Engineer: The target is a response regulator transcription factor from Dyadobacter, possibly just one domain of it: MSIKIIIADDHPMLVDGILGVIREMEIVELADSASNGRHLIARLRQTHFDIVLLDLNMPQLDGIETLKIIKKEFIKVKVIVFTSYGQPELLREIKKLDAEGYLVKNCSSVELKEAISAVAGGAKWFKGVPSNTVSEVYNRDDFLKKYQITQREVEILRNIAEGYTSKEIGEKLFISEFTINAHRRNICRKLNIYTSVGLLNFVRKNGLI

The starting design is a 76-residue minibinder: SKMEDLKEALKLMTEAAYKYFGLYKNGLVTEDEMRDLADAKAKKVFKKYPGFNHDEKQNIVDYLFDLLELLIKANQ

This is the structural model for those sequences.
């Protein structure tokens, strides 16, 4: 069996690393990339792909909307969601939309190859889906380890980048605005970034939106 | 008085910090869960002592967070 696979993600160095791993697999005939959802859809219309590795936080077209389009217009294409984090509501959404798999970006090369092989063979891959066990996987995320930030801190960063106030973030996350402000202090210290512009640039550069 | 309330609030937050850090150190909660427990405790303390203004509430929560950070670093 030979397959054509495309990764949709806007992080060039991560994409290069993932493509390197994928191209080692004997079953892979073609490995390509797209930097946003619009480019991915255009590529799917031009060239047949068996599997899409789909990042949910791409610019131009949000990843959930992209998944909906693929499932509506490219029904034979299998989708593995490939994300920096997993929230229970998000995981339920992607299962409802019939994604064939889910991987956290801090997965090992072995896990990535196993997921691709399983989905190529017609199986579904959702190992580590329960939210409590997924927290241990996130603790080994290279991104989280590099910056020594927690999953809650990442969630807060995303909301800051989307323009929500500490009060609004607290309402969304069911914690007080005072606690949100304390997390913001910790984030700034851990990242050594003390300006709103710096935080927004960090979020954008690392694809947290 | 406000000073007496502040002393009691800081006492309660200190006791909570050691309790919740103990759960974290023993693997019973994650770091994020520990801080969620701390948030819940702060909410209860502010209900018990409703006379704190916005800045005072922020200082109390910042104290709790700083103590938790100190406990984590001291036990690495």
């Amino acid at each position: 069996m030979s397959i054509k696979i495309i990764i949709a993600d806007d992080h060039p160095m991560l994409v290069d690393g993932i493509l390197g791993v994928i191209r080692e697999m004997e079953i892979v005939e073609l490995a390509d990339s797209a930097s946003n959802g619009r480019h991915l859809i255009a590529r799917l219309r031009q060239t047949h792909f068996d599997i899409v590795l789909l990042d949910l936080n791409m610019p131009q077209l949000d990843g959930i909307e992209t998944l909906k389009i693929i499932k509506k217009e490219f029904i034979k294409v299998k989708v593995i969601v490939f994300t920096s984090y997993g929230q229970p509501e998000l995981l339920r959404e992607i299962k409802k939309l019939d994604a064939e798999g889910y991987l956290v970006k801090n997965c090992s090369s072995v896990e990535l190859k196993e997921a691709i092989s399983a989905v190529a063979g017609g199986a579904k891959w959702f190992k580590g889906v329960p939210s409590n066990t997924v927290s241990e996987v996130y603790n080994r995320d290279d991104f989280l380890k590099k910056y020594q930030i927690t999953q809650r801190e990442v969630e807060i960063l995303r909301n800051i980048a989307e323009g929500y106030t500490s009060k609004e973030i607290g309402e969304k996350l069911f914690i007080s605005e005072f606690t949100i402000n304390a997390h913001r202090r910790n984030i700034c210290r851990k990242l050594n970034i003390y300006t709103s512009v710096g935080l927004l640039n960090f979020v954008r550069k690392n694809g947290l939106i | 008085s406000k000073m007496e309330d502040l002393k009691e609030a800081l006492k309660l937050m200190t006791e909570a910090a050691y309790k919740y850090f103990g759960l974290y150190k023993n693997g019973l909660v994650t770091e994020d869960e520990m801080r969620d427990l701390a948030d819940a405790k702060a909410k209860k303390v502010f209900k018990k002592y409703p006379g704190f203004n916005h800045d005072e509430k922020q200082n109390i929560v910042d104290y709790l967070f700083d103590l938790l950070e100190l406990l984590i670093k001291a036990n690495q």

Where does it sit?

Analyst: Binder helix 2 meets target T150, R152 and the stretch around S176. Binder helix 3 lies along the target helix running from E177 to R189, which presents an exposed F178 and two arginines, R185 and R189. Every structure and effect here is computed rather than measured, with effects reflecting how a prediction model rates the interface.

Engineer: What do K43L and D62W do to the starting design?

Analyst: The modelled interaction gets stronger, and this mutant becomes the parent sequence, the base for further substitutions. On binder helix 3, W62 trades a salt bridge with target R185 for packing against A182 and R185, plus a backbone hydrogen bond to R185. On helix 2, L43 keeps target S176 but loses the lysine's contacts with F174 and I175. The pose shifts, and neither substitution can be credited alone.

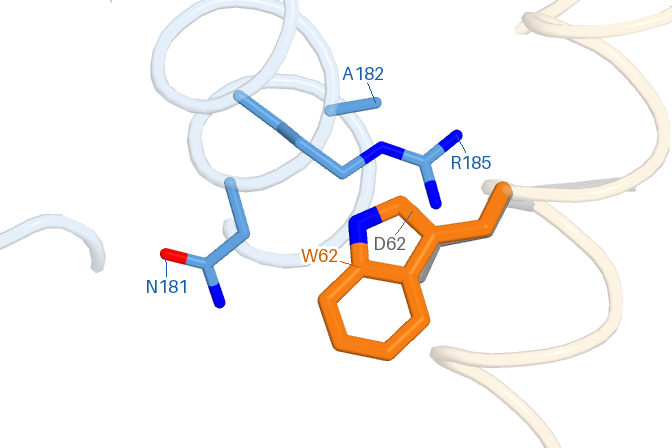
D62W is shown with the old side chain gray, the new one orange, and target N181, A182 and R185 blue. In every panel, a dashed line is a polar contact in that particular model; some don't hold up in repeat predictions, and the text doesn't count them.

Engineer: How about D39N with F65L?

Analyst: That ranks far worse, so the parent sequence stays. Binder D39 normally hydrogen-bonds to target S176 and T179, including the S176 backbone, while binder F65 rests against T179, A182 and H183. The mutant cannot be placed reliably, so any cost of losing the charge or the ring is an inference.

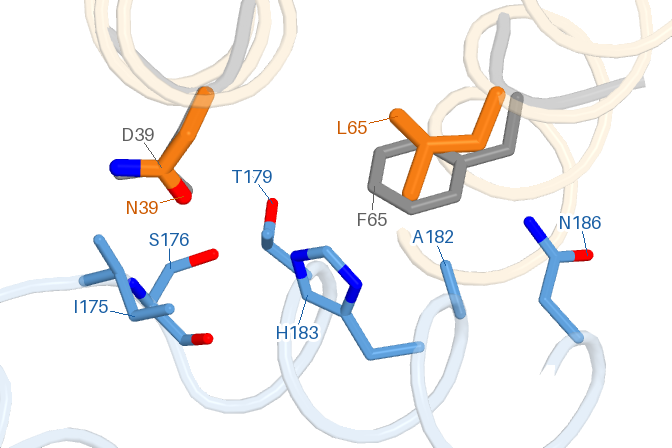
D39N and F65L are overlaid on the parent pose beside target S176, T179, A182 and H183.

Engineer: And D39T with Q58F?

Analyst: It scores far below the parent sequence. Binder T39 still bonds to target T179 but loses I175 and S176. Binder F58 lies against target E177, F178 and N181 without the glutamine's hydrogen bonds to N181 and the F178 backbone. The pose moves, and the lost polar anchors are a plausible cause of the drop.

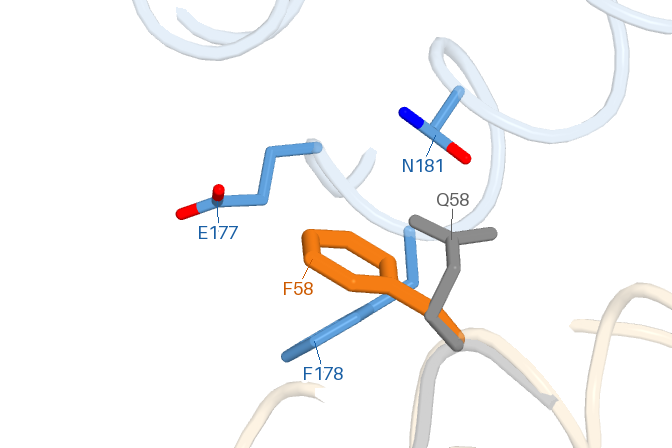
Q58F is shown with target E177, F178 and N181.

Engineer: What happens with R35Y, H54E, Q58M and W62Y?

Analyst: The modelled interaction gets weaker. Both tyrosines keep their predecessors' contacts, but binder E54 loses the hydrogen bond to target E177, and binder M58 cannot reproduce the glutamine's bonds. Those losses may outweigh a new salt bridge between binder E31 and target K190.

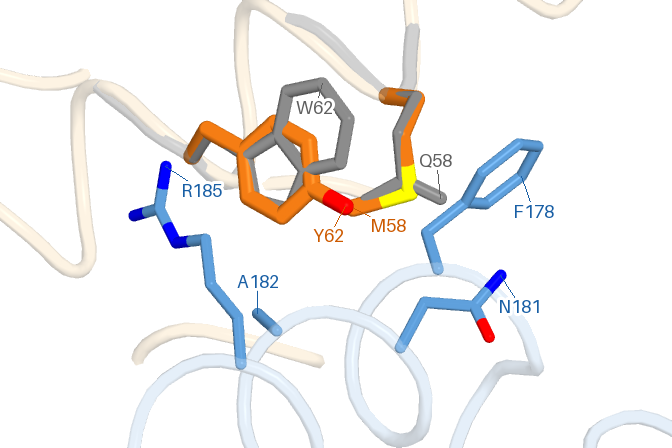
Q58M and W62Y appear beside target F178, N181, A182 and R185.

Engineer: What about F46N and E69Q?

Analyst: The pair is predicted to be strongly deleterious. In the parent sequence, binder F46 leans on target F178 and binder E69 hydrogen-bonds to target N186. Both replacements only graze those partners, and binder L43 and W62 each lose a contact too. Less cover for the hydrophobic F178 ring may be part of the cost.

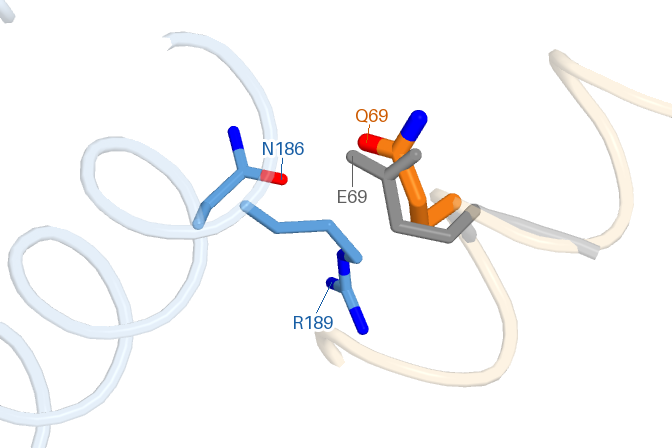
E69Q is shown near target N186 and R189.

Engineer: How do H54Y and W62F fare?

Analyst: This mutant ranks better and becomes the parent sequence. Binder Y54 keeps the hydrogen bond to target E177 and adds one to N181, while lying against E177 and F178. Binder F62 holds the tryptophan's contacts with target A182 and R185, so a single ring appears sufficient there.

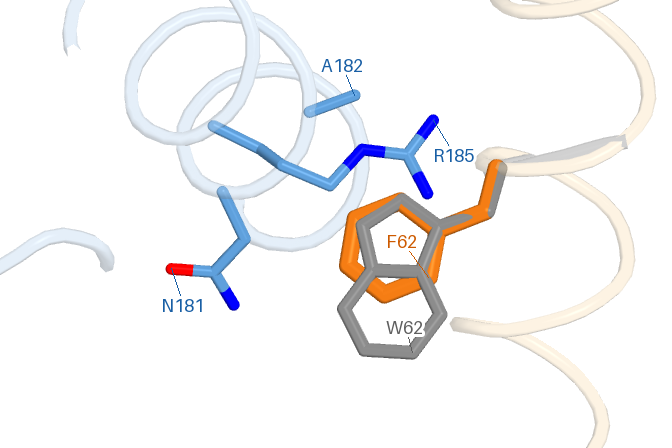
W62F is shown with target N181, A182 and R185.

Engineer: Suppose D32N is paired with F65L?

Analyst: It ranks far worse, with no dependable binding geometry. In the parent sequence, binder D32 nestles among target Y85, T150 and R152, hydrogen-bonding to T150 and the R152 backbone. A neutral amide may suit that spot poorly, but F65L also removes a ring from the interface, and the two effects cannot be separated.

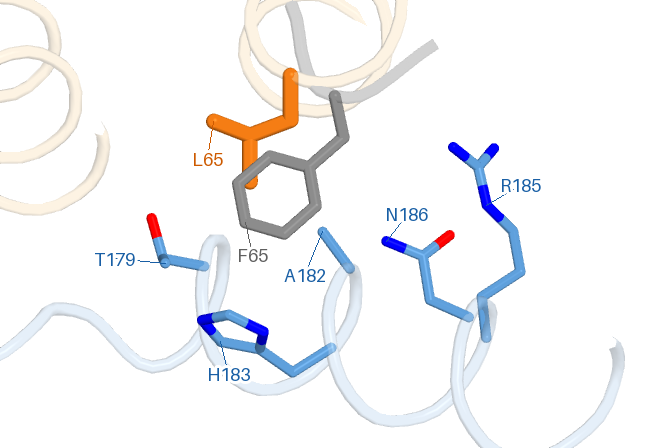
F65L appears beside target T179, A182 and H183.

Engineer: What do L28E and Y54H do?

Analyst: They are predicted to be neutral, and the parent sequence is kept. Binder loop position 28 has no lasting target contact either way. Binder H54 loses the bond to target N181 but retains E177 and F178, suggesting that the tyrosine's extra bond matters little.

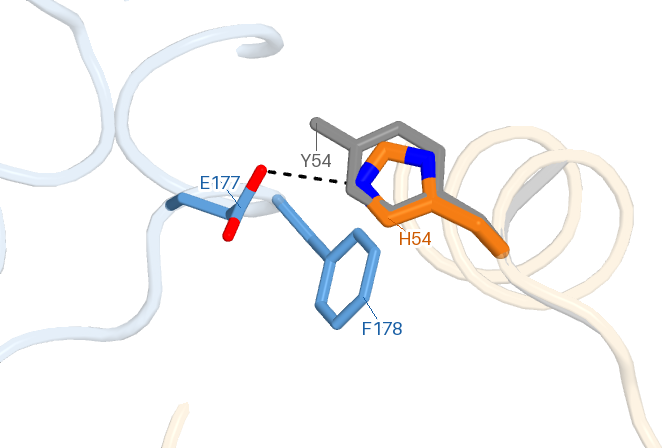
Y54H is shown with target E177 and F178.

Engineer: And R35L, Q58F, F65Q and D66Y together?

Analyst: They score far below the parent sequence, and the model settles on no clear arrangement. The substitutions remove the amide of binder Q58, the ring of F65 and the charge that lets D66 bridge to target R185 and R189, while also changing the partner of target H183. Any of these could contribute.

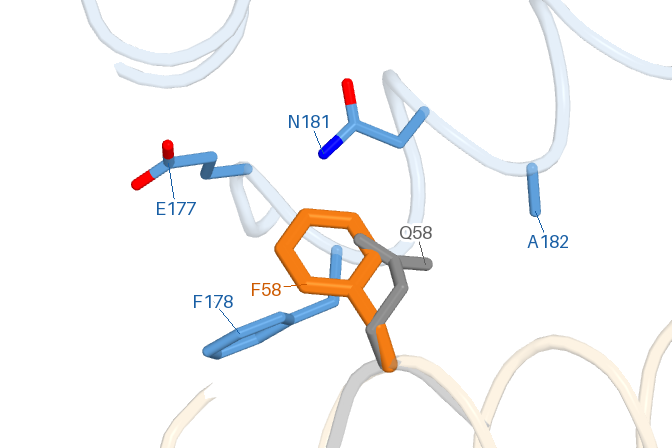
Q58F is overlaid on the parent pose near target E177, F178, N181 and A182.

Engineer: What about L43K with F46Y?

Analyst: The modelled interaction gets weaker. Binder K43 regains its hydrogen bond to the target F174 backbone, and binder Y46 adds one to target S176. However, the pose shifts: binder F62 loses its backbone bond to target R185, and binder F65 leaves target H183. New hydrogen bonds may not repay a poorer fit along helix 3.

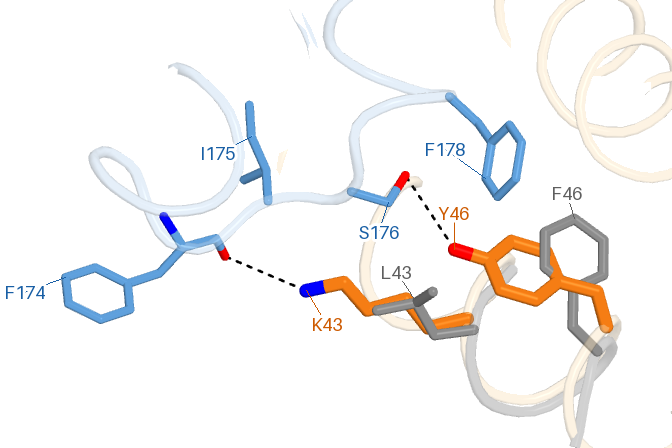
L43K and F46Y are shown with target F174, I175, S176 and F178.

Engineer: How does Q58V with D66R compare?

Analyst: It ranks far worse. Binder V58 still touches target F178 and N181, but its side chain cannot hydrogen-bond. Binder R66 gives up the salt bridges to the target arginines and puts a positive charge beside R189. The pose shifts, and both repulsion and lost bonds are likely contributors.

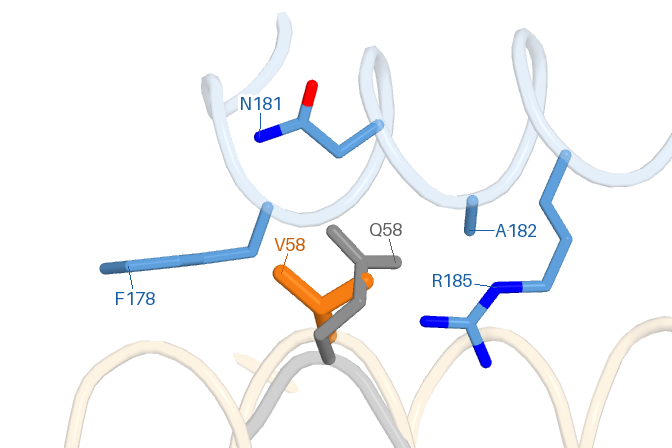
Q58V appears with target F178, N181, A182 and R185.

Engineer: What comes of L28E, R35Y, E69M and Q76E?

Analyst: The set is predicted to be beneficial, and all four enter the parent sequence. Binder M69 lies against target N186 and K190, where the glutamate only brushed N186. Binder Y35 keeps the contact with target H183, and binder E31 gains a salt bridge to K190, perhaps helped by removal of the arginine's charge. Binder loop residues E28 and E76 merely skim target Q60 and Q148, respectively. The gain belongs to the group.

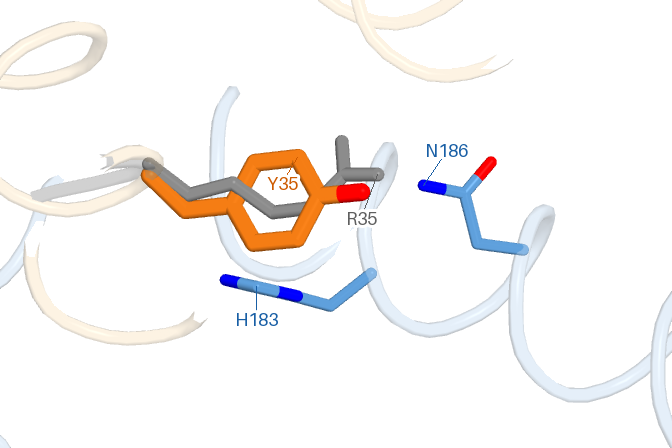
R35Y is shown beside target H183 and N186.

Engineer: And Q58N with E76Q?

Analyst: That scores far below the parent sequence and yields no trustworthy placement. Binder E76 is peripheral, so suspicion falls on position 58, though it is not isolated. Asparagine keeps the amide but is one carbon shorter, possibly too short to reach target N181 and the F178 backbone.

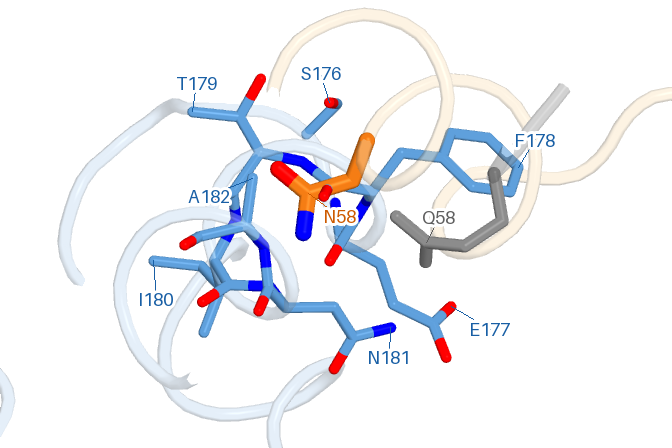
Q58N is overlaid on the parent pose among target E177, F178, N181 and A182.

Engineer: What do D32E and F62Y do?

Analyst: They are predicted to be strongly deleterious, and the binder's position becomes uncertain. A longer acid at binder position 32 may not fit against target T150 and R152, or the added hydroxyl may be unwelcome near target A182. Binder Y62 keeps its contacts in an earlier mutant, which points tentatively toward D32E.

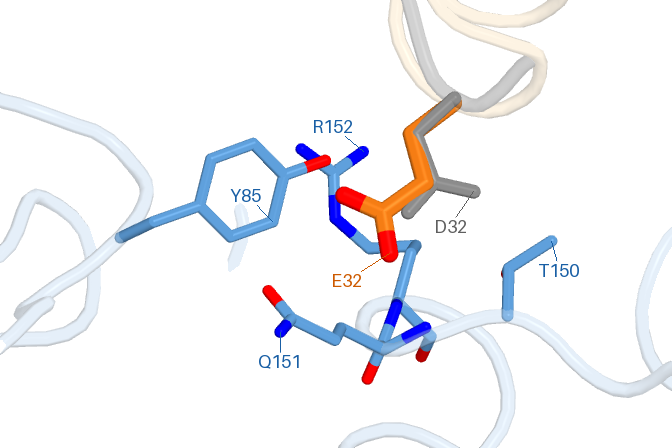
D32E is overlaid on the parent pose with target Y85, T150, Q151 and R152.

Engineer: How about E28L, D39E, Y54A and M69S?

Analyst: The modelled interaction gets much weaker. Binder E39 preserves the aspartate's contacts, but binder L43 and F46 lose target S176 and F178, perhaps because the longer acid displaces helix 2. The small binder A54 loses target E177 and N181, binder S69 gives up most of the methionine's packing, and binder L28 loses a faint contact. The cost may be spread widely.

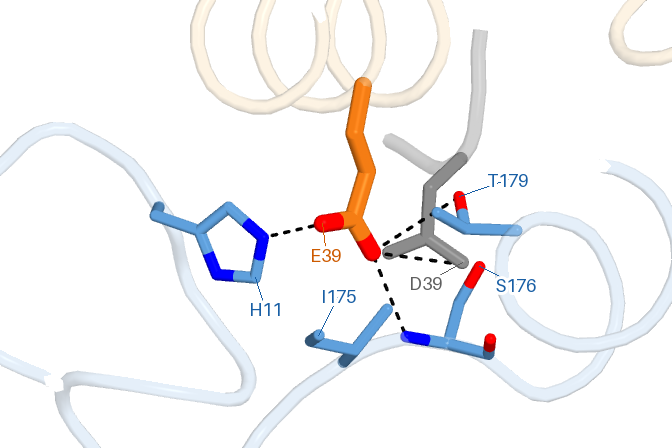
D39E is shown with target I175, S176 and T179.

Engineer: What happens with D39Y and K57Y?

Analyst: The mutant ranks far worse, without a reliable docked structure. A bulky ring at binder position 39 probably cannot reproduce the aspartate's bonds to target S176 and T179. Binder K57 normally flanks target F178, so its replacement may also matter.

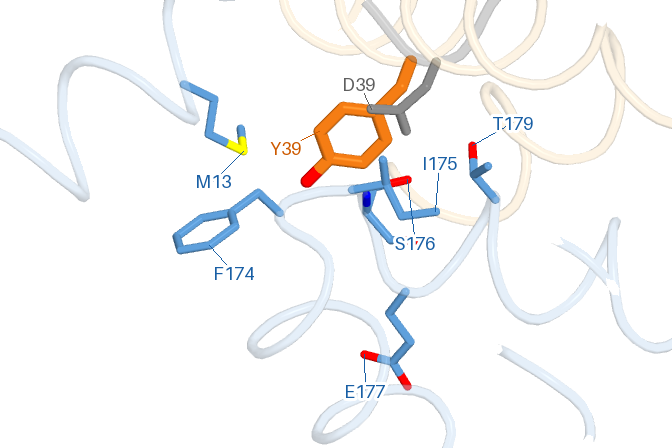
D39Y is overlaid on the parent pose near target F174, I175, S176 and T179.

Engineer: And E28D, F46Y, F65A and D66E?

Analyst: This one scores below the parent sequence. Binder E66 keeps the salt bridges, Y46 still meets target F178, and D28 loses only a glancing contact. Binder A65, however, scarcely reaches target A182, where the ring spanned T179, A182 and H183. That gap is a likely cause, alongside contacts lost by binder L43, F62 and M69.

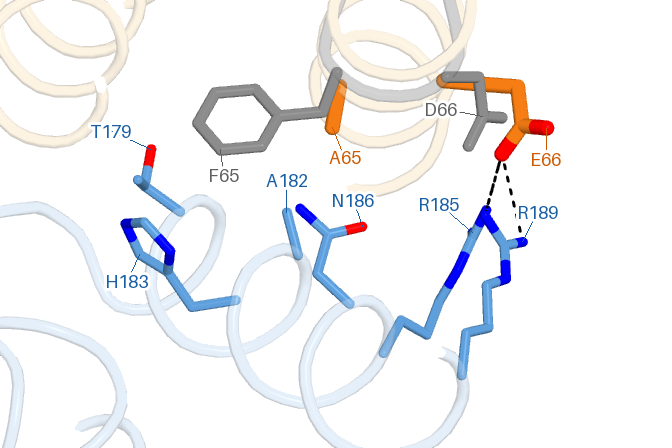
F65A and D66E appear with target T179, A182, H183, R185 and R189.

Engineer: What about E28R, E33D, Y35F and Q58P?

Analyst: They are predicted to be strongly deleterious, and no convincing complex emerges. Proline removes the hydrogen bonds of binder Q58 and may distort helix 3. That seems a likelier cause than changes at the peripheral binder positions 28 and 33 or the lost hydroxyl at 35, but none is isolated.

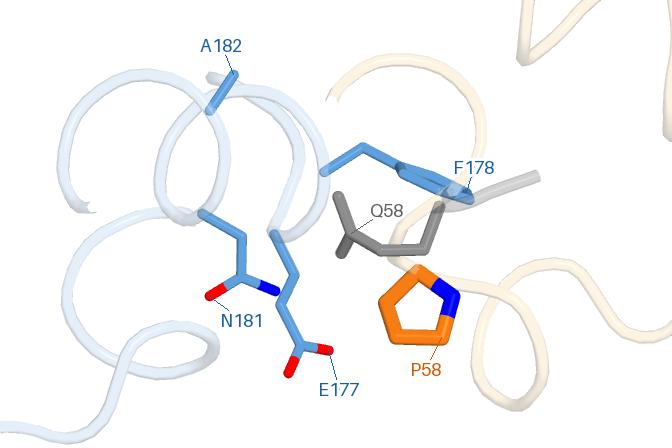
Q58P is shown with target E177, F178, N181 and A182.

Engineer: Which design ranks best overall?

Analyst: The one carrying L28E, R35Y, K43L, H54Y, D62F, E69M and Q76E. It ranks far better than the start and has a confidently predicted interface: SKMEDLKEALKLMTEAAYKYFGLYKNGEVTEDEMYDLADAKALKVFKKYPGFNYDEKQNIVFYLFDLLMLLIKANE

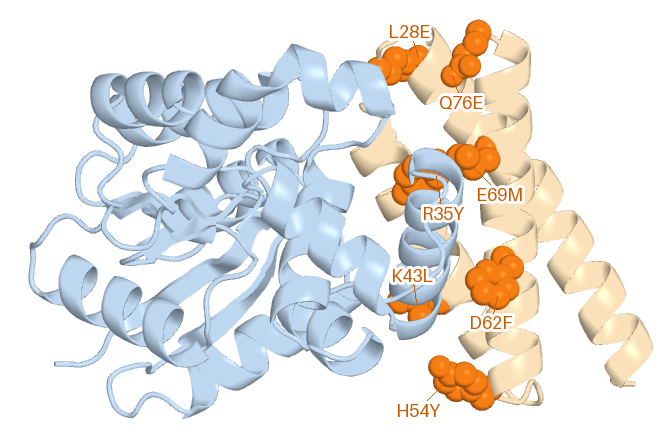
The whole final complex shows the target in pale blue, the binder in pale orange, and side chains that differ from the start as orange spheres.

Engineer: So what does this target want from a binder?

Analyst: The predictions favor closely fitted polar anchors: binder D32 at target T150 and R152, binder D39 at target S176 and T179, and binder Q58 at target F178 and N181. Acids face the target's positive residues, with binder E31 at K190, D36 at R152, and D66 at R185 and R189.

Around these, they favor hydrophobic and aromatic packing. Binder F46, Y54 and V61 surround target F178, with L43 nearby, and histidine appears acceptable at 54. Binder F62 and F65 cover the small target A182 and its neighbors, binder Y35 meets target H183, and binder M69 reaches target N186 and K190.

Mutants rank worse when they alter binder D32, D39 or Q58, even conservatively, remove the rings at 46 or 65, or put a positive charge at 66. Because every substitution comes with others, these preferences are inferred from combinations.